# Side-chain choices for a nanobody against ArsR

The nanobody covered a mixed surface on ArsR, a regulatory protein from the Bacillus cereus group. On one side lay β-strands with an accessible backbone edge, on the other a patch of helices, and between them loop and strand residues carrying negative charge.

Target sequence: MKNLEKYRGFADKLEDFADKLKIMAHPDRLRILNLLMEGDSKNGKQIYKELNMAQSTLSQHLTKLRMHQLIYGRRKGVEIYYDINDSLVCKVIGILSEDSSKKKAV

Starting nanobody: QVQLVESGGALVQPGGSLRLSCAASGFTVGDSLMRWYRQAPGKEREWVAGIHPGVGRKSYEDSVKGRFTISRDDARNTVYLQMNSLKPEDTAVYYCAKWYVDESGWTDLYWGQGTQVTVSS

Predicted starting complex, target first:
């Protein structure tokens, strides 16, 4: 009884996990997520300047990340500040960032 | 029901140390972005430190780096702020905060009543 309910709960989580991994599977979105792992919330202007990404491209990625709940937005005046609030996303970015650094020869 | 209860605030002398606690209920702190904010008299609340869900990557406002340490005890569902080398400008009410997502998909902050830290000689 308990084990069946646990398996059903895990199965439901797998669909959520798979969706999030699918959305994360883009170089630009990975760069955005990695940046958001540091410091306080960041608005689109701060992200744009740090990543040197075209504003229209950044806006599209932020919208997609937000719609799929990989990041969350908070209004502060006329600007929206973004954060990661998902343990899967944080874990994956941590692994990928460390792995990518170690694999680079230079 | 979400609850955040801050404690550990006290009057301390400059150079002293204090540990704040944020006991949480109604959610798991290890699955949430948890932050400390502070509000000095006549000022707006300002971010102090944060700990991300999962592996718990930490971040700090520049003026507290090296002096404050945020940490989390998942077994006790509690977040801590260890404050060392306290200065008079650290005097504030300290709030633990949790992000909250409303029905429209926007976030807001949920926080407790705060705990008073006073640093004076």
């Amino acid at each position: 009884m308990k084990n069946l309910e646990k398996y059903r709960g895990f199965a439901d989580k797998l669909e959520d996990f798979a969706d999030k991994l699918k959305i994360m599977a883009h170089p630009d979105r990975l760069r955005i997520l990695n940046l958001l792992m540091e410091g306080d919330s960041k608005n689109g202007k701060q992200i744009y300047k740090e990543l040197n990404m075209a504003q229209s491209t950044l806006s599209q990625h932020l919208t997609k990340l937000r719609m799929h709940q990989l990041i969350y937005g908070r209004r502060k005046g006329v600007e929206i500040y973004y954060d990661i609030n998902d343990s899967l996303v944080c874990k994956v970015i941590g692994i990928l960032s460390e792995d990518s650094s170690k694999k680079k020869a230079v | 029901q979400v609850q955040l209860v801050e404690s550990g605030g006290a009057l301390v002398q400059p150079g002293g140390s204090l540990r704040l606690s944020c006991a949480a209920s109604g959610f798991t702190v290890g699955d949430s972005l948890m932050r400390w904010y502070r509000q000095a008299p006549g000022k707006e609340r300002e971010w102090v430190a944060g700990i991300h869900p999962g592996v718990g990557r930490k971040s700090y406002e520049d003026s507290v780096k090296g002096r404050f340490t945020i940490s989390r005890d998942d077994a006790r569902n509690t977040v801590y702020l260890q404050m060392n080398s306290l200065k008079p400008e650290d005097t504030a009410v300290y709030y633990c905060a949790k992000w909250y997502v409303d029905e429209s998909g926007w976030t807001d902050l949920y926080w407790g009543q705060g705990t008073q830290v006073t640093v004076s000689s």

All structures and effects on binding described here were computed rather than measured. Residues are numbered sequentially along each chain, with no antibody numbering scheme. Each step made one change to the parent, meaning the best design up to that point.

## The helical patch and the neighbouring strands

After P53A, the binder was predicted to match the starting design in affinity. This CDR2 proline had rested against the target's S87 and C90, while alanine reached only S87. The ring's contact with C90 therefore seemed dispensable, but with nothing gained, proline stayed.

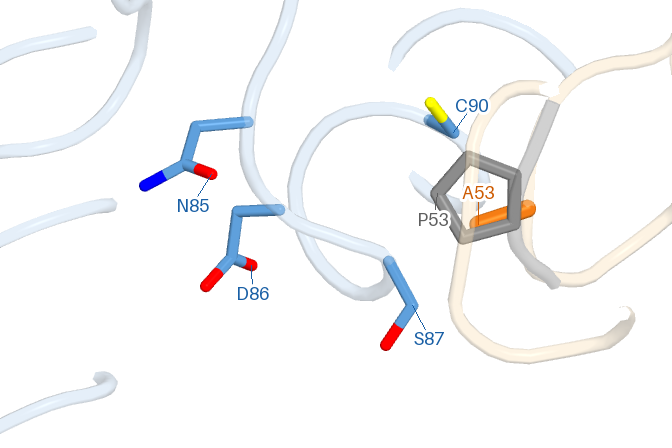
P53A beside target N85, D86, S87 and C90, with the old side chain in gray, the new one in orange and target residues in blue. Throughout, dashed lines are the polar contacts of just the one model drawn; only those that persist from model to model count as bonds in the text.

Modeling suggested that, upon L33Q, the binder lost affinity. The CDR1 leucine had lain against target D83 and made a backbone hydrogen bond to N85. Glutamine gave no reliable pose, so its contacts could not be read, though a polar amide may have been a poor substitute for nonpolar packing. Leucine was kept.

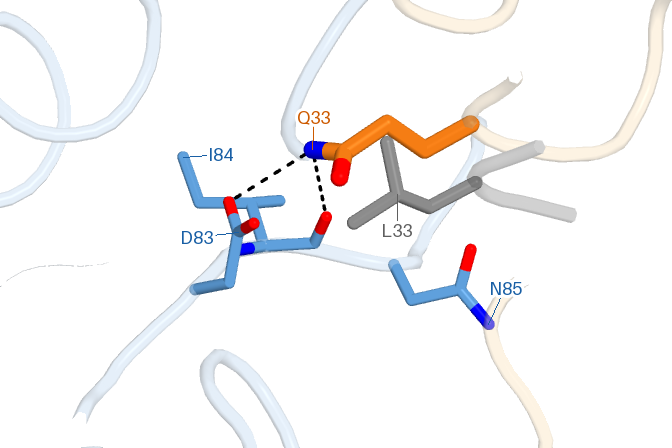
L33Q beside target D83, I84 and N85.

Next came L109F, which improved predicted binding. Leucine at this CDR3 position had only grazed the target's R74, whereas phenylalanine packed against it. Binder T107 also settled onto target G73, and binder W99 lost its contact with R74. An aromatic face is a good partner for arginine, which may explain the gain. This variant became the parent.

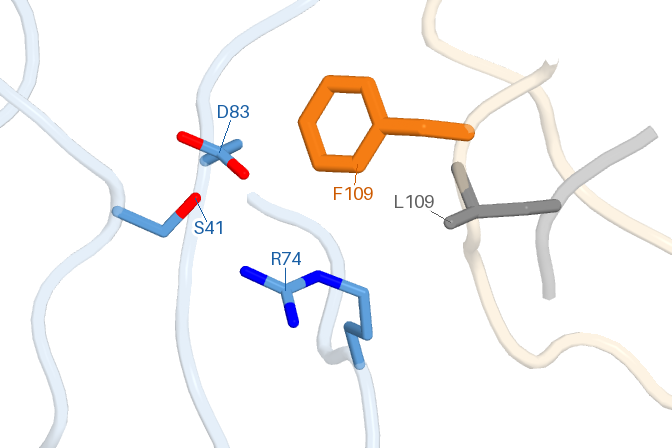
L109F with target S41, R74 and D83.

## CDR2 over target M37 and E38

With R57G, the modelled complex stayed about as stable as before. The binder's arginine had leaned on target M37 and formed a salt bridge with E38, while glycine made no lasting contact. The salt bridge apparently contributed little overall, as is common where water competes for the charges. The parent stood.

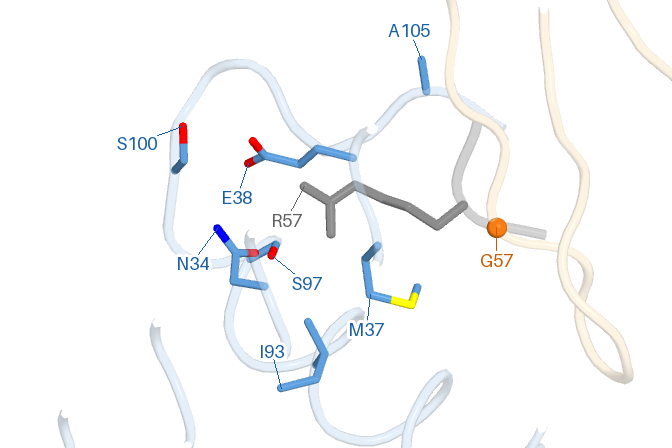
R57G near target N34, M37 and E38.

After R57Y, the binder showed a predicted gain in affinity over the parent. Tyrosine gave up the salt bridge and lay across the target's M37, E38 and G94. Glycine leaves room on a helix surface, and a ring might have fitted there more readily than a flexible, charged arginine, although the contacts alone did not establish this. The change was carried forward.

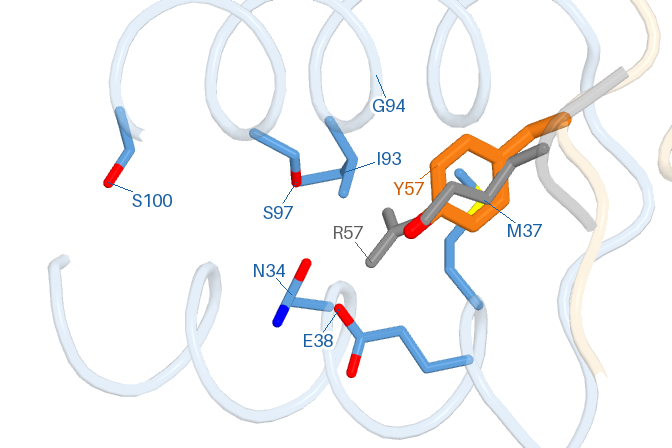
R57Y near target M37, E38 and G94.

Modeling suggested that, upon Y57I, the binder retained its affinity. Isoleucine still touched target M37 and G94 but no longer E38, and the binder's framework Y37 lost its packing against target D40. An aromatic ring thus appeared unnecessary here. Tyrosine remained in the parent.

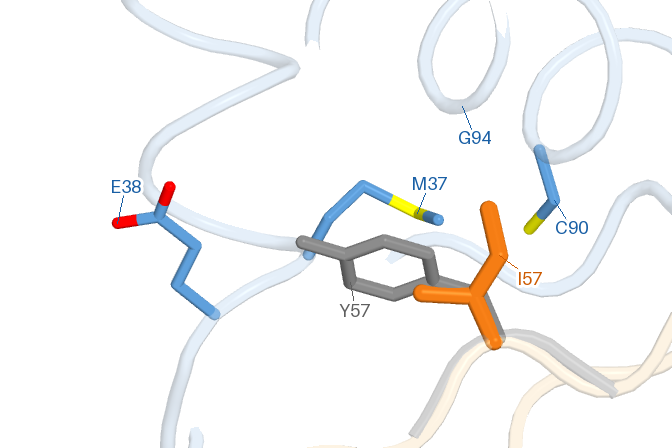
Y57I with target M37, E38, C90 and G94.

## The acidic centre and the rim

Then came L33K, which worsened predicted binding. Lysine preserved the packing against target D83 and the backbone bond to N85, and even added a salt bridge to D83. However, binder R35 lost its hydrogen bonds to the target's G39 backbone and S41, and binder P53 lost contact with N85. A second positive charge near D83 may have disturbed the arginine already serving it. Leucine again stayed.

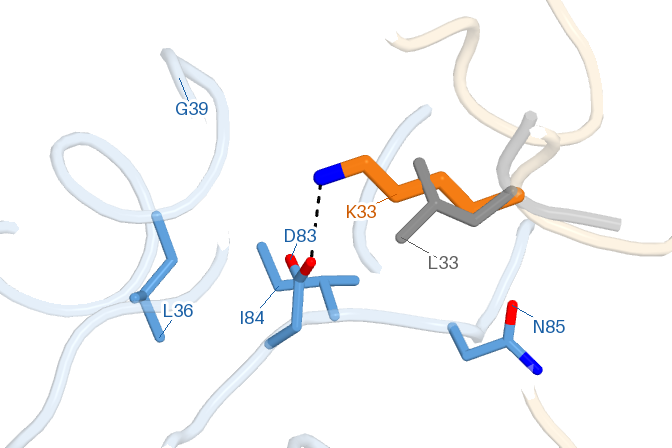
L33K with target G39, D83 and N85.

With S104D, the computed complex held together much as before. Neither serine nor aspartate at this CDR3 position made a persistent contact with the target, so the added charge presumably had little to act on. The change was not adopted.

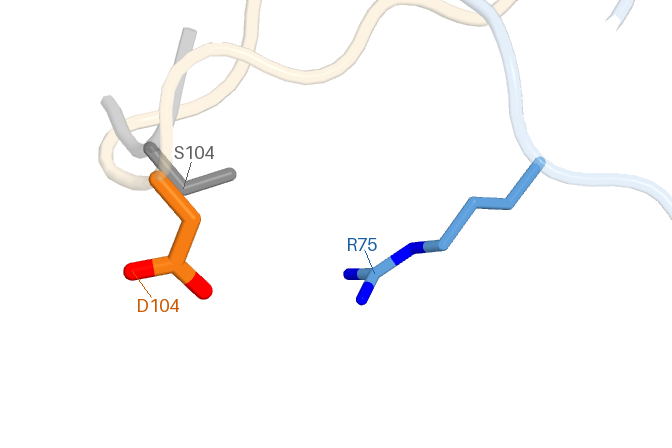
S104D with target R75.

After Y57H, predicted affinity was on a par with the parent's. Histidine kept the contact with target M37, hydrogen-bonded to E38 instead of packing against it, and no longer reached G94. The polar bond may have offset the lost packing, or the position may simply have been tolerant. Tyrosine was retained.

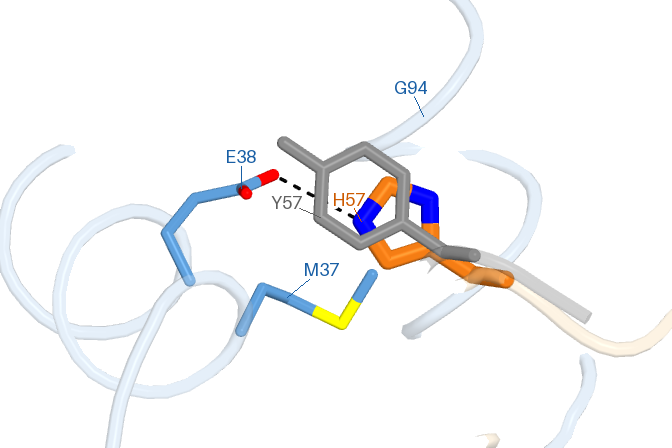
Y57H with target M37, E38 and G94.

Modeling suggested that, upon H52V, the binder lost affinity. This CDR2 histidine had spanned the target's M37 and C90, but the shorter, branched valine touched only C90. Reaching across to the methionine probably mattered, and histidine stayed.

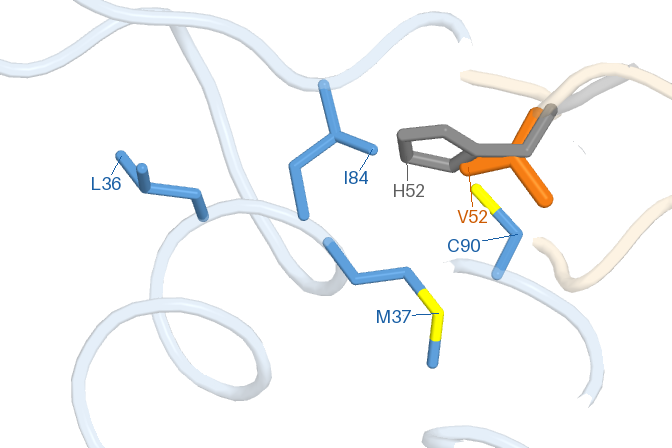
H52V with target L36, M37, I84 and C90.

## The strand edge and the adjoining acidic residues

The next change was W99P, which worsened predicted binding. The CDR3 tryptophan had covered target Y72, D83 and N85, whereas proline merely brushed N85. Binder W106 also lost contact with target R74, and new contacts from binder P53 to S87 and binder T107 to R74 did not compensate. Removing the large ring likely left a gap, and proline may also have constrained the loop. The change was dropped.

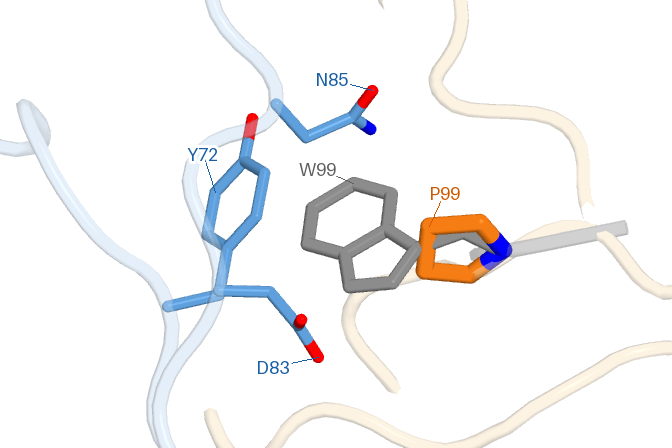
W99P with target Y72, D83 and N85.

Owing to R35V, the modelled complex weakened greatly. The binder's arginine had formed salt bridges with target D40 and D83, packed against D40, and hydrogen-bonded to S41 and the G39 backbone. The variant could not be placed with confidence, but a short, nonpolar valine has neither the charge nor the donors to sustain such a network. Arginine was kept.

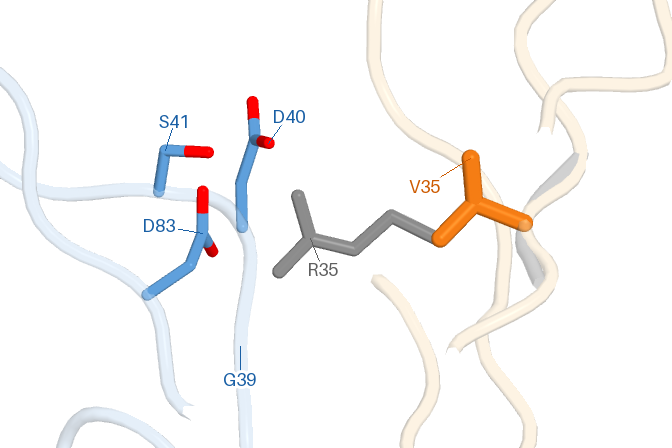
R35V, laid onto the parent's pose, with target G39, D40, S41 and D83.

After T107A, the binder was predicted to gain affinity. The CDR3 threonine had touched target Y72 and G73 and bonded to the G73 backbone through both its side chain and its main chain. Alanine kept the main-chain bond, shed the other contacts and packed against R74. The smaller side chain perhaps let the loop sit more comfortably along the strand. This variant became the parent.

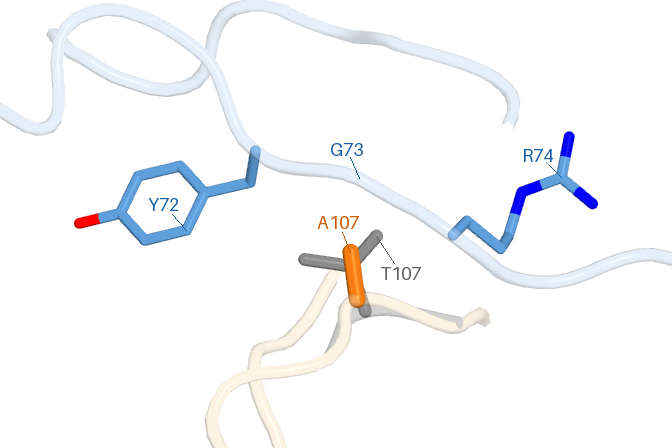
T107A with target Y72, G73 and R74.

Modeling suggested that, upon W99Y, the binder gained affinity. Tyrosine preserved the packing against target Y72, D83 and N85 and added a hydrogen bond to the Y72 backbone, a plausible source of the benefit. Farther away, CDR2 engaged the target's C-terminal tail: binder I51 touched V106, and binder V55 touched A105 and paired backbones with V106. The change was carried forward.

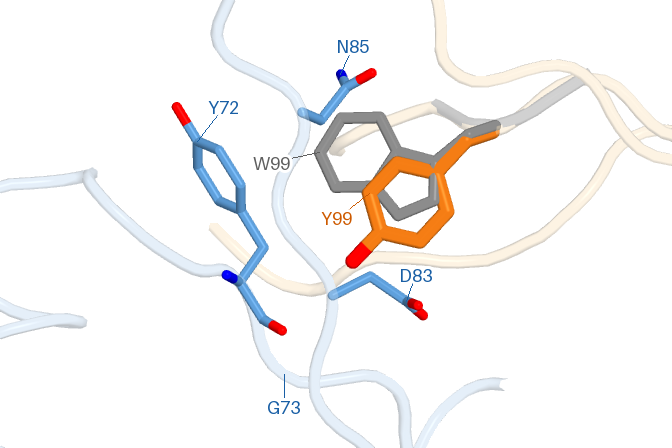
W99Y with target Y72, G73, D83 and N85.

There followed R35Q, which sharply worsened predicted binding. Glutamine held no stable target contact where arginine had engaged G39, D40, S41 and D83. Binder H52 also lost its hydrogen bond to the target's M37 backbone, and binder I51 and V55 lost their packing on the tail. Since a polar amide fared badly, as valine had, the site seemed to need arginine's charge and reach. The parent stood.

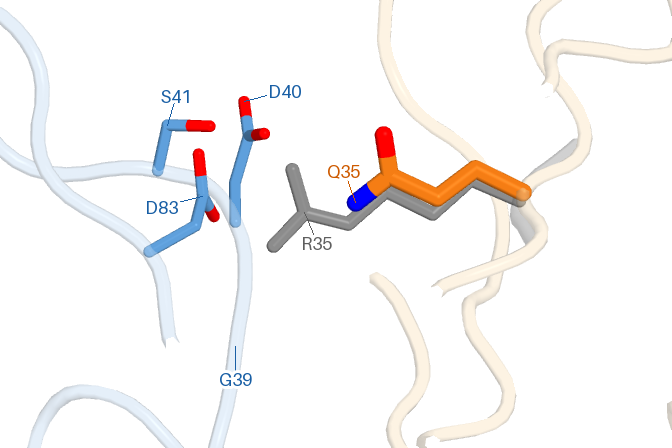
R35Q with target G39, D40, S41 and D83.

## CDR2 and the target's tail

With Y57S, the predicted complex remained about as strong as the parent. Tyrosine by now contacted target M37 and G94 along with K103, K104 and A105 in the tail, while serine only skimmed M37. The tail contacts that binder I51 and V55 had gained also disappeared. The contacts did not explain why so much could go at so little cost, which cautioned against crediting tyrosine's earlier gain to packing alone. Tyrosine stayed.

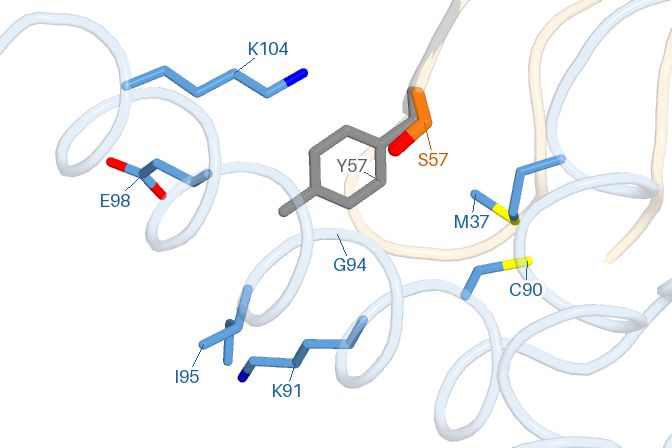
Y57S with target M37, G94 and K104.

After S59T, computed affinity was again level with the parent's. The binder's serine had rested on target E38, whereas threonine made only glancing contact with M37, E38 and G39. Packing was also lost from binder I51, V55 and Y57 to target V106, A105 and K103, respectively, further suggesting that the tail contributed little. Serine was kept.

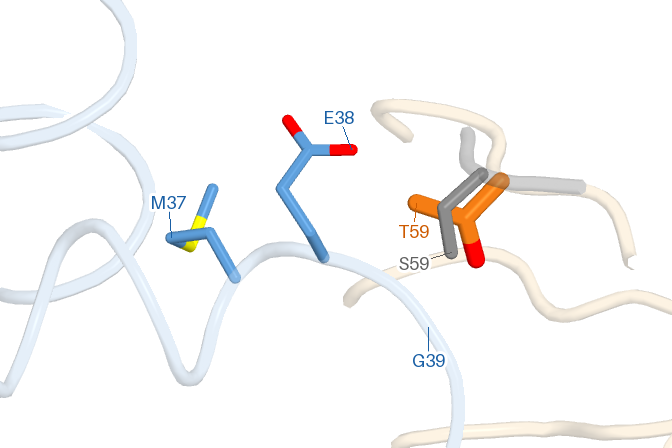
S59T with target M37, E38 and G39.

## The whole interface

The best design overall was R57Y/W99Y/T107A/L109F. Its predicted binding was far better than that of the starting nanobody, and its interface was modelled with confidence.

Final sequence: QVQLVESGGALVQPGGSLRLSCAASGFTVGDSLMRWYRQAPGKEREWVAGIHPGVGYKSYEDSVKGRFTISRDDARNTVYLQMNSLKPEDTAVYYCAKYYVDESGWADFYWGQGTQVTVSS

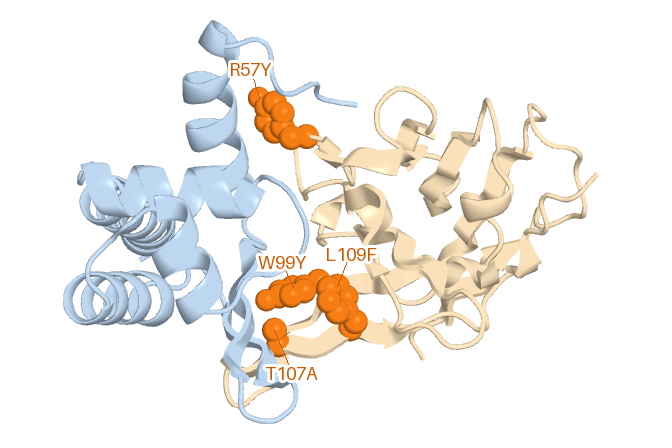
The final complex, with the target in pale blue, the binder in pale orange and side chains that differ from the start as orange spheres.

Above all, the predictions favored arginine at binder position 35, linking the target's D40 and D83, and both valine and glutamine were very costly there. Nearby they favored leucine at 33 over glutamine or lysine, and histidine at 52, which spanned target M37 and C90 where valine could not.

Along the target's strands, they favored aromatic side chains in CDR3: tyrosine at 99, able both to pack and to bond to the target's Y72 backbone, and phenylalanine at 109 against target R74. Proline at 99 was disfavored. At 107, a small alanine that kept the backbone pairing with target G73 did better than threonine.

The rim was more forgiving. Tyrosine was preferred to arginine at binder position 57, but isoleucine, histidine and serine each did about as well as tyrosine, and the changes tried at 53, 59 and 104 made little difference. The predictions thus favored protecting the central arginine network and fitting the strand edge over adding charges or pursuing contacts with the target's tail.